The target is a DUF3572 domain-containing protein from Kiloniellaceae.

Target sequence: MISEKEQAEQLAASALSWIAQDPDRLGRFLAICGVGPAEIRERVGDPAFMGGILDFLLAHEPDLIEFAEWAGVEPSFPMQIRPALPGGEDYHYS

Starting nanobody, numbered sequentially along the chain: EVQLAESGGGLVEPGGSLRLSCAASGRTSSIGPMGWGRQAPGKQRELVATINIVDTTNYVDSVKGRFTISRDNAKNTVYLQMNSLKPEDTAVYYCNARVLARKGGYYDSWGQGTQVTVSS

Predicted structure:
Amino acid sequence: MISEKEQAEQLAASALSWIAQDPDRLGRFLAICGVGPAEIRERVGDPAFMGGILDFLLAHEPDLIEFAEWAGVEPSFPMQIRPALPGGEDYHYS
Amino acid sequence: EVQLAESGGGLVEPGGSLRLSCAASGRTSSIGPMGWGRQAPGKQRELVATINIVDTTNYVDSVKGRFTISRDNAKNTVYLQMNSLKPEDTAVYYCNARVLARKGGYYDSWGQGTQVTVSS
Repeated sequence: MISEKEQAEQLAASALSWIAQDPDRLGRFLAICGVGPAEIRERVGDPAFMGGILDFLLAHEPDLIEFAEWAGVEPSFPMQIRPALPGGEDYHYS
Repeated sequence: EVQLAESGGGLVEPGGSLRLSCAASGRTSSIGPMGWGRQAPGKQRELVATINIVDTTNYVDSVKGRFTISRDNAKNTVYLQMNSLKPEDTAVYYCNARVLARKGGYYDSWGQGTQVTVSS
């Protein structure tokens, strides 16, 4: 059984792969995060950056639902696991 | 794209055990949930065990408590530990992966299968 931190990290890694498979989605992600494509490679292991990946999904319900369908998780799961990564307590979704 | 290679099938007596392995290669970063399906002669293929991207597992009732799916992400490999095998478990077992398509959406990828025969 993997920890909540490991679950959040695996979820974020899969979310990044999902974001990157669509150029428009990737462009929106990069603009929101204020990073370039090359910087993603340097940041991918950073738990705070991983939290930002989940925040991107949580801010756009259609993306969240589509991602969850592929990933095999409930649409509510990214919100539930977000606190396991830095910055999760300051982000509110209703 | 994604290739799935199963191994570990064979002939075993009732009550015995087998461990199946499935190694994934190719576009492995596009692989989400993985699983095992089986197809007995004259029957439709059924998905019997799955593991999602955060290692949550699901089983059909007929194998619960006897089969265990697990995943080694570093090796891109999924396993099926099959205990207390019954003649009813005789089937070709196929590895499954839900793979991101390059143009949006996803598709199921299946391996070539490995035969499991439970007979005295």

All structures and outcomes here were computed rather than measured, so real binding may differ.

The first mutant was Ser30→Ala + Leu100→Ala + Tyr106→His. The nanobody's Ser30 had hydrogen-bonded to target Gln21, Leu100 had rested against Trp18, Gln21 and Trp70, and Tyr106 against Glu69 and Trp70. The modelled interface improved, and this became the working design. Ala30 met Gln21 and bonded to Trp70 through its backbone, Ala100 gave up Trp18, and His106 kept tyrosine's partners. Binder Arg27 and Ser29 gained hydrogen bonds to Gln21, and Ile53 to Gln10. Smaller side chains may have let the loops settle closer, though no single replacement can be credited.

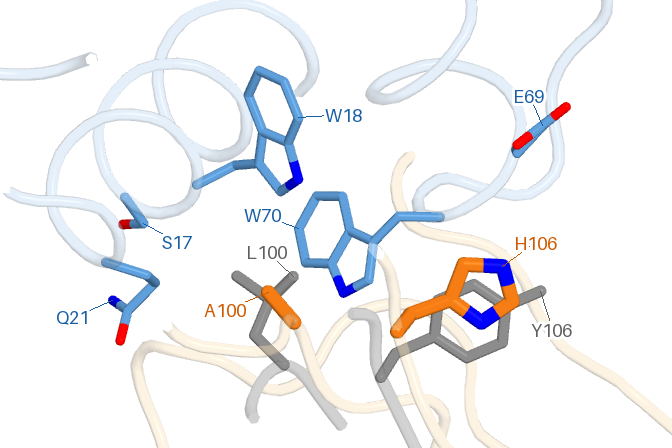
Leu100→Ala and Tyr106→His, with old side chains in gray, new ones in orange, and target residues including Trp18, Gln21, Glu69 and Trp70 in blue. Dashes in these pictures mark polar contacts in a single prediction; a bond that most other predictions lack is treated as absent in the text.

Ser29→Leu replaced a CDR1 residue hydrogen-bonded to target Gln21. It was predicted to diminish binding. Leucine found no lasting contact, probably because its hydrocarbon side chain cannot stand in for a hydroxyl.

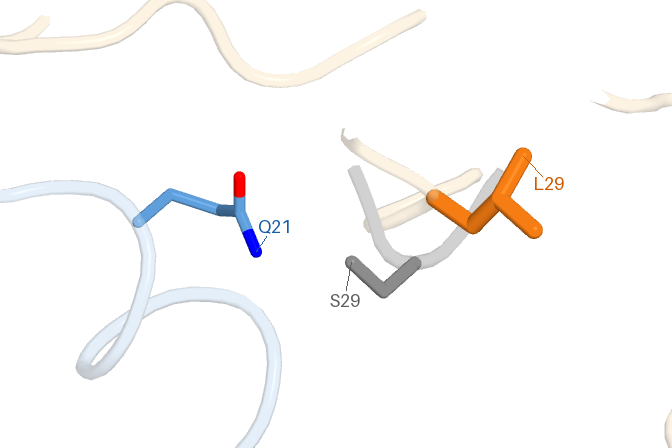
Ser29→Leu beside target Gln21.

Next came Asn52→Asp + Asp55→Tyr + Arg102→Phe. Asn52 had lain against target Gly72 and bonded to its backbone, while Asp55 grazed Gln10 and Arg102 skimmed Gln21 through Pro23. The combination was computed to be unfavorable. Tyr55 reached Ile2 and Gln10, and Phe102 met Pro23, but the Gly72 bond vanished, as did some contacts with Trp70 and Gln10. Aspartate lacks asparagine's hydrogen-bond donor, which may be part of the explanation.

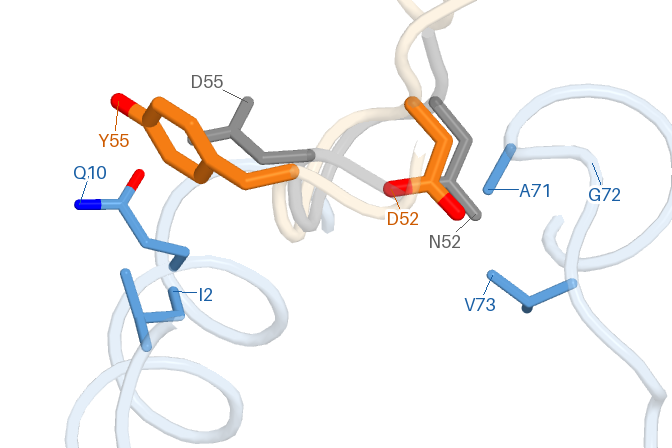
Asn52→Asp and Asp55→Tyr near target Ile2, Gln10 and Gly72.

Asn52→Phe changed that same partner of target Gly72 on its own. The mutant was inferior by the score. The ring still lay against Gly72 but made no hydrogen bond, suggesting that contact alone is insufficient here.

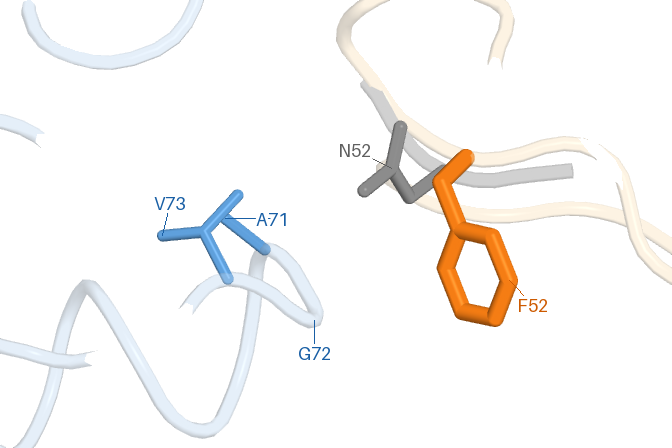
Asn52→Phe with target Ala71, Gly72 and Val73.

In CDR2, Ile53→Thr altered a residue nestled among target Leu11, Ser14, Phe67, Trp70 and Ala71, its backbone bonded to Gln10. Predicted binding was essentially unchanged, and isoleucine stayed. Threonine lost Gln10, Leu11 and Phe67 but formed hydrogen bonds with the Ala71 backbone, so polar gains may have offset the reduced packing.

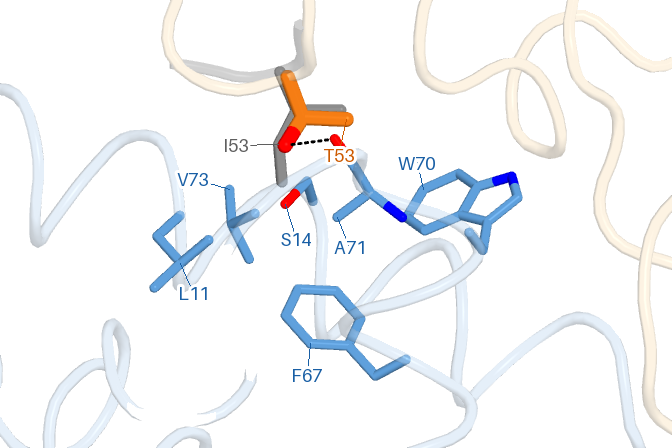
Ile53→Thr among target Leu11, Ser14, Phe67, Trp70 and Ala71.

Gly32→Leu added a side chain where CDR1 had only brushed target Trp70. The modelled interface deteriorated sharply, and the nanobody could not be placed reliably. There may be no room for a side chain, or the loop may need a backbone shape that glycine adopts easily.

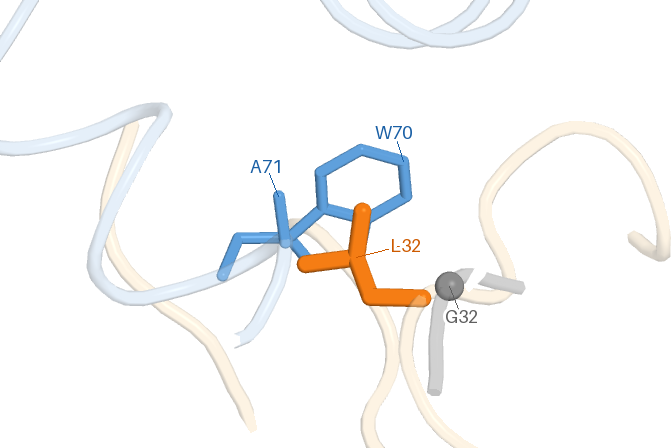
Gly32→Leu, overlaid on the working design's pose, with target Trp70 and Ala71.

Ile31→Trp + Asn52→Arg + Ile53→Thr involved a marginal neighbor of target Trp70, the partner of Gly72, and the residue tucked between Leu11 and Ala71. Together they were predicted to diminish binding greatly. Trp31 reached Ala13 and Ser14, and Arg52 kept a bond to Gly72, but binder residues 27, 29 and 30 all let go of Gln21. Since Thr53 alone had been neutral, the bulkier newcomers are likelier causes, perhaps by displacing CDR1.

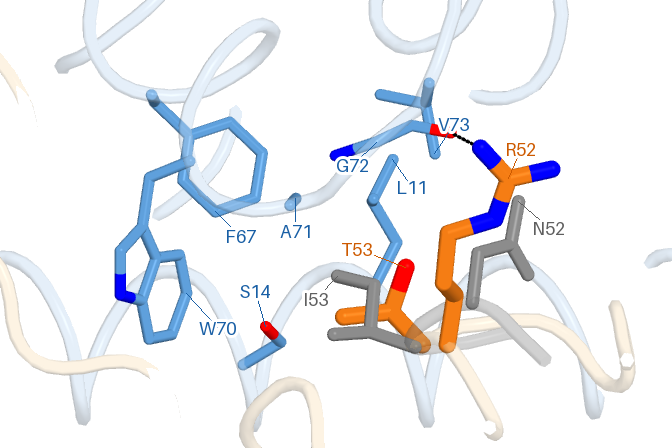
Ile53→Thr and Asn52→Arg near target Ser14, Trp70, Ala71 and Gly72.

With Arg27→Leu, the replacement fell on another CDR1 residue hydrogen-bonded to target Gln21. The computed effect was unfavorable. Leucine made no persistent contact, and the bonds from binder Ser29 to Gln21 and Ala30 to Trp70 also disappeared. Thr28 picked up Gln21 through its backbone, but apparently could not make up for the disturbed network.

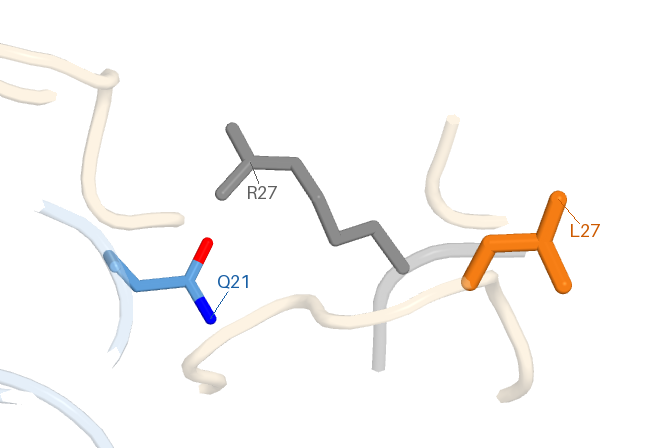
Arg27→Leu beside target Gln21.

Pro33→Arg exchanged a CDR1 proline that sat against target Trp70 and Ala71. This was predicted to boost binding, and the working design took it on. Arg33 lay against Gly72 and formed a backbone-to-backbone hydrogen bond with Trp70. Binder Ile53 gained a similar bond to Ala71 while losing Leu11 and Trp70, and Gly104 bonded to Asp22. Proline has no backbone NH to donate, so restoring one plausibly explains the gain.

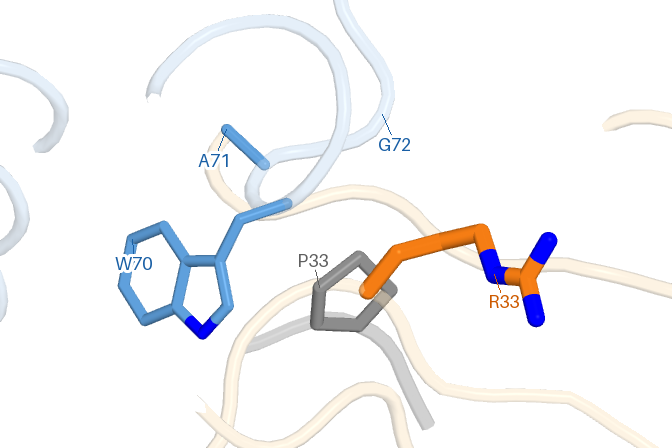
Pro33→Arg with target Trp70, Ala71 and Gly72.

In Ala30→Ser + Gly32→Tyr + Gly104→Asp, the original residues had contacted target Gln21 and Trp70, grazed Trp70, and bonded to Asp22, respectively. The mutant was far inferior by the score, with no dependable binding arrangement. Losing Gly32 could have been enough, although an aspartate near Asp22 might also be repelled.

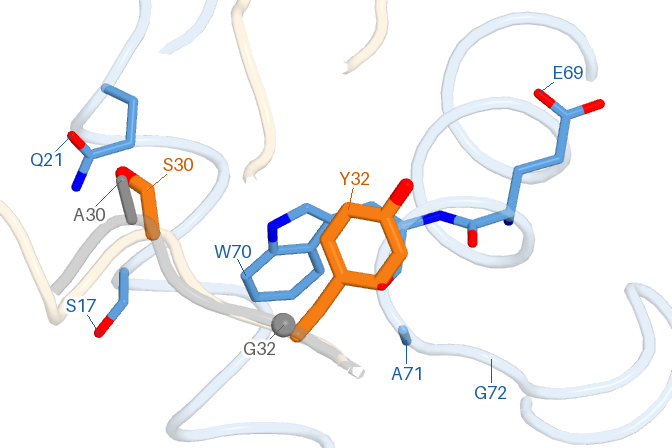
Gly32→Tyr and Ala30→Ser, overlaid on the working design's pose, near target Ser17, Gln21 and Trp70.

Asp55→Asn removed the charge from a CDR2 residue at the fringe of target Gln10. The computed effect was neutral, so aspartate remained. Asparagine was just as peripheral, and binder Ile53 lost its Gln10 bond at no evident cost.

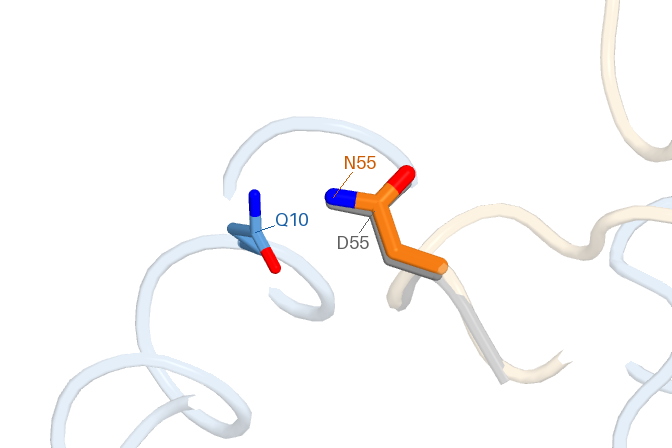
Asp55→Asn beside target Gln10.

Arg33→Lys swapped the residue against target Gly72, backbone-bonded to Trp70, for another basic one. The modelled interface held steady, and arginine was kept. Lysine preserved both interactions, consistent with the backbone mattering more than arginine's particular tip.

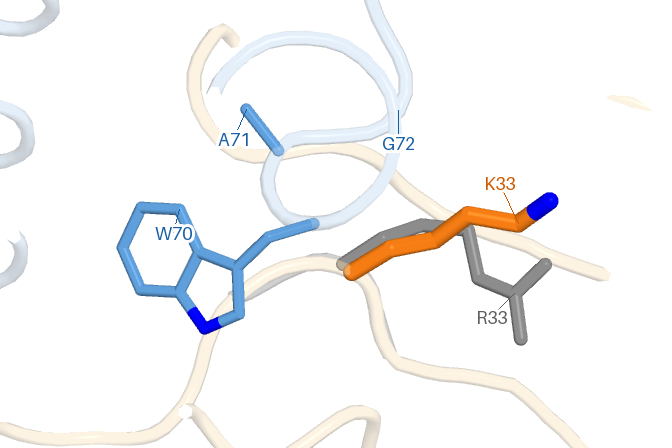
Arg33→Lys with target Trp70, Ala71 and Gly72.

In CDR3, Ala101→Thr enlarged a residue that scarcely reached target Gln21. The score hardly moved, and the replacement was not adopted. Threonine engaged the target no more than alanine had.

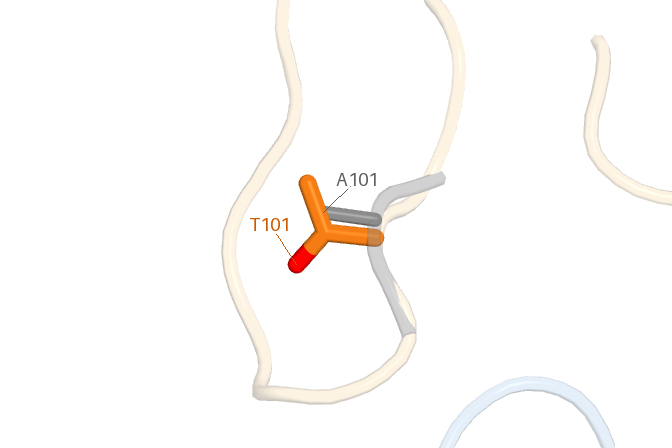
Ala101→Thr, with no target residue near enough to be drawn.

Ile53→Val trimmed a residue that now touched target Ser14 and Ala71 and had backbone bonds to Gln10 and Ala71. It was computed to be favorable and entered the working design. Valine kept all of these and added contact with Trp70. A compact, branched side chain may fit best here, with the similarly shaped threonine perhaps held back by its polarity, though it was tried before Arg33 arrived.

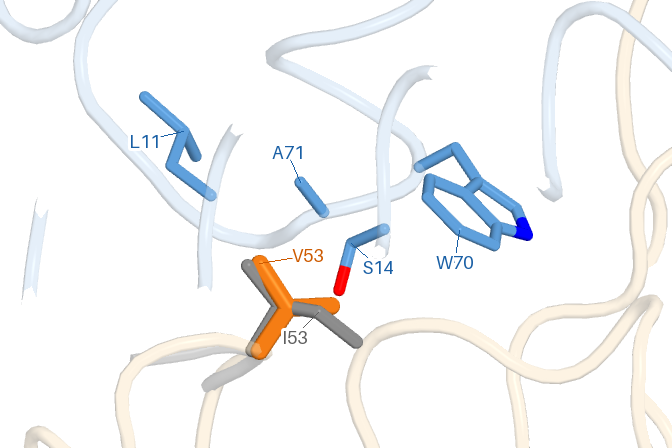
Ile53→Val among target Leu11, Ser14, Trp70 and Ala71.

Ala30→Tyr + Val53→Leu + Gly104→Arg enlarged the residues facing target Gln21, the Ser14–Trp70–Ala71 patch and Asp22, respectively. The modelled interface deteriorated badly. Tyr30 kept alanine's contacts and Leu53 most of valine's, but binder Arg27, Ser29 and Ala100 lost Gln21. Arg104 formed salt bridges with target Asp63 and Glu66 while approaching the like charges of Arg25 and Arg28. Crowding and repulsion may both have contributed.

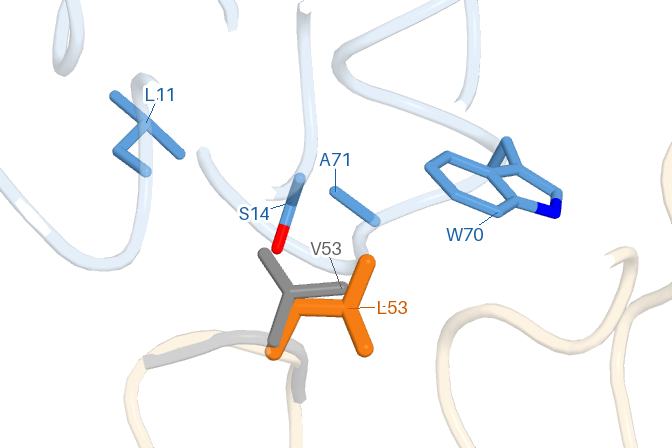
Val53→Leu among target Leu11, Ser14, Trp70 and Ala71.

Val99→Ala shrank a CDR3 residue in glancing contact with target Trp70. Predicted binding stayed about level, and valine was retained. Alanine was equally marginal, and the bond from binder Val53 to Gln10 dropped out, again suggesting it is dispensable.

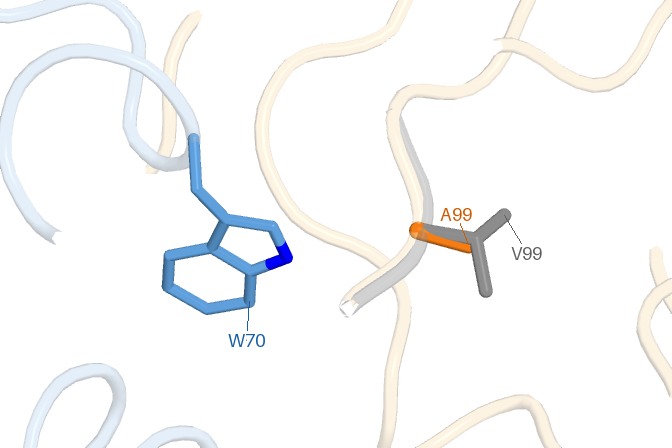
Val99→Ala beside target Trp70.

Gly32→Asp + Thr56→Leu + Arg102→Ser changed residues only lightly touching the target, at Trp70, Gln7 and Gln21 through Pro23, respectively. The set was computed to be highly unfavorable, leaving the nanobody's position uncertain. Gly32 was again the main suspect, though the other replacements were not tested separately.

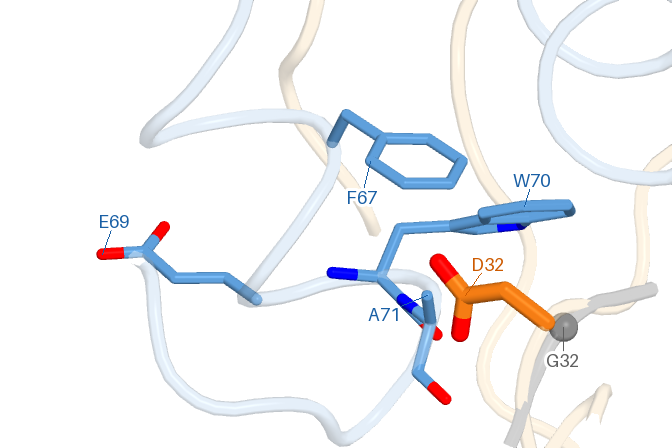
Gly32→Asp, overlaid on the working design's pose, with target Phe67, Glu69, Trp70 and Ala71.

Another mutant combined Val53→Glu + Val54→Ser + Gly104→Asn. Val53 had sat against target Ser14, Trp70 and Ala71, Val54 against Gln7, Gln10, Leu11 and Phe77, and Gly104 had bonded to Asp22. Predicted binding diminished steeply, and no trustworthy complex emerged. Putting charged and polar groups on a largely hydrophobic patch is a plausible cause, but Asn104 may share the blame.

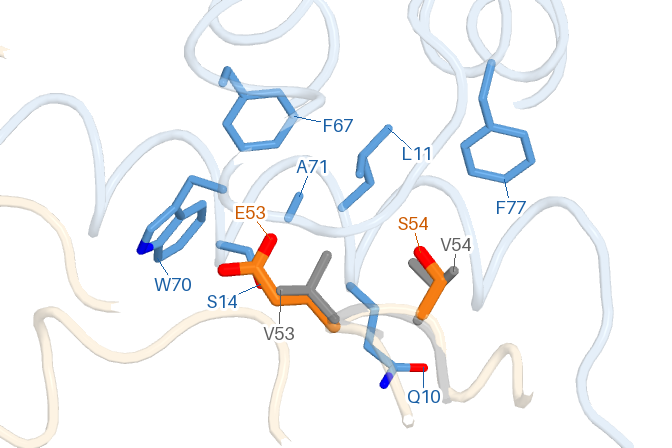
Val53→Glu and Val54→Ser, overlaid on the working design's pose, near target Leu11, Trp70, Ala71 and Phe77.

Gly32→Arg placed a long, basic side chain at the position skirting target Trp70. This was much inferior by the score and yielded no reliable placement. Hydrophobic, aromatic, acidic and basic residues had all fared alike here, pointing to space or backbone geometry as the constraint.

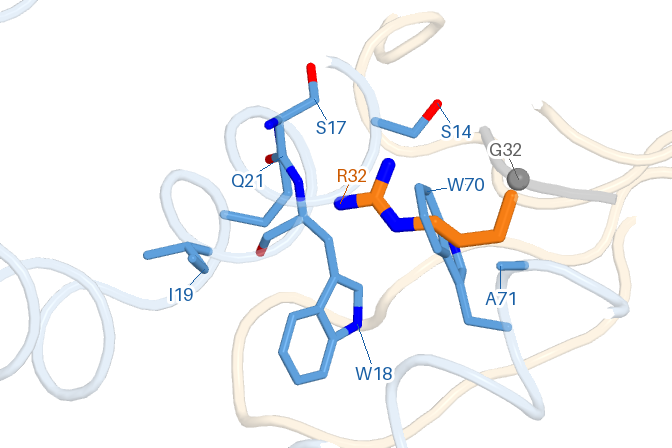
Gly32→Arg, overlaid on the working design's pose, near target Ser17, Trp18, Gln21 and Trp70.

The best design overall carried Ser30→Ala + Pro33→Arg + Ile53→Val + Leu100→Ala + Tyr106→His. It was far superior to the start by the score, and its interface was predicted with confidence.

Final sequence: EVQLAESGGGLVEPGGSLRLSCAASGRTSAIGRMGWGRQAPGKQRELVATINVVDTTNYVDSVKGRFTISRDNAKNTVYLQMNSLKPEDTAVYYCNARVAARKGGHYDSWGQGTQVTVSS

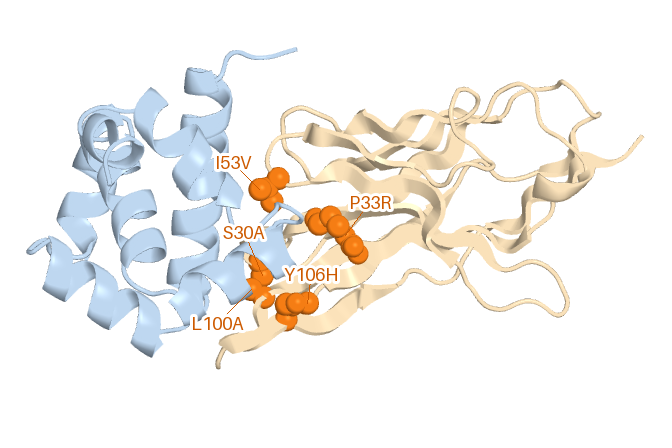
The final complex, with the target in pale blue, the nanobody in pale orange and the side chains that differ from the start as orange spheres.

The predictions favor a binder that surrounds target Trp70 and Gln21 and hydrogen-bonds to the backbone from Glu69 to Gly72. In CDR1, that means polar Arg27 and Ser29 for Gln21, glycine at 32, and a residue at 33 with a free backbone NH, arginine and lysine serving equally. In CDR2, they favor Asn52 to bond with Gly72 and compact, nonpolar valine at 53, with Val54 covering Leu11 and Phe77. In CDR3, Arg98 bonds to the Glu69 backbone and joins Ala100 and His106 around Trp70, although the evidence for these last two, as for Ala30, comes only from a combined mutant.

Binder positions 55, 99 and 101 tolerated modest changes. The predictions argue against replacing Gly32, restoring proline at 33, or trading the hydrogen-bonding side chains at 27, 29 and 52 for hydrophobic ones. More tentatively, since these changes came in groups, they disfavor bulk at 30 and 31, a strongly polar pair at 53 and 54, and replacing Gly104.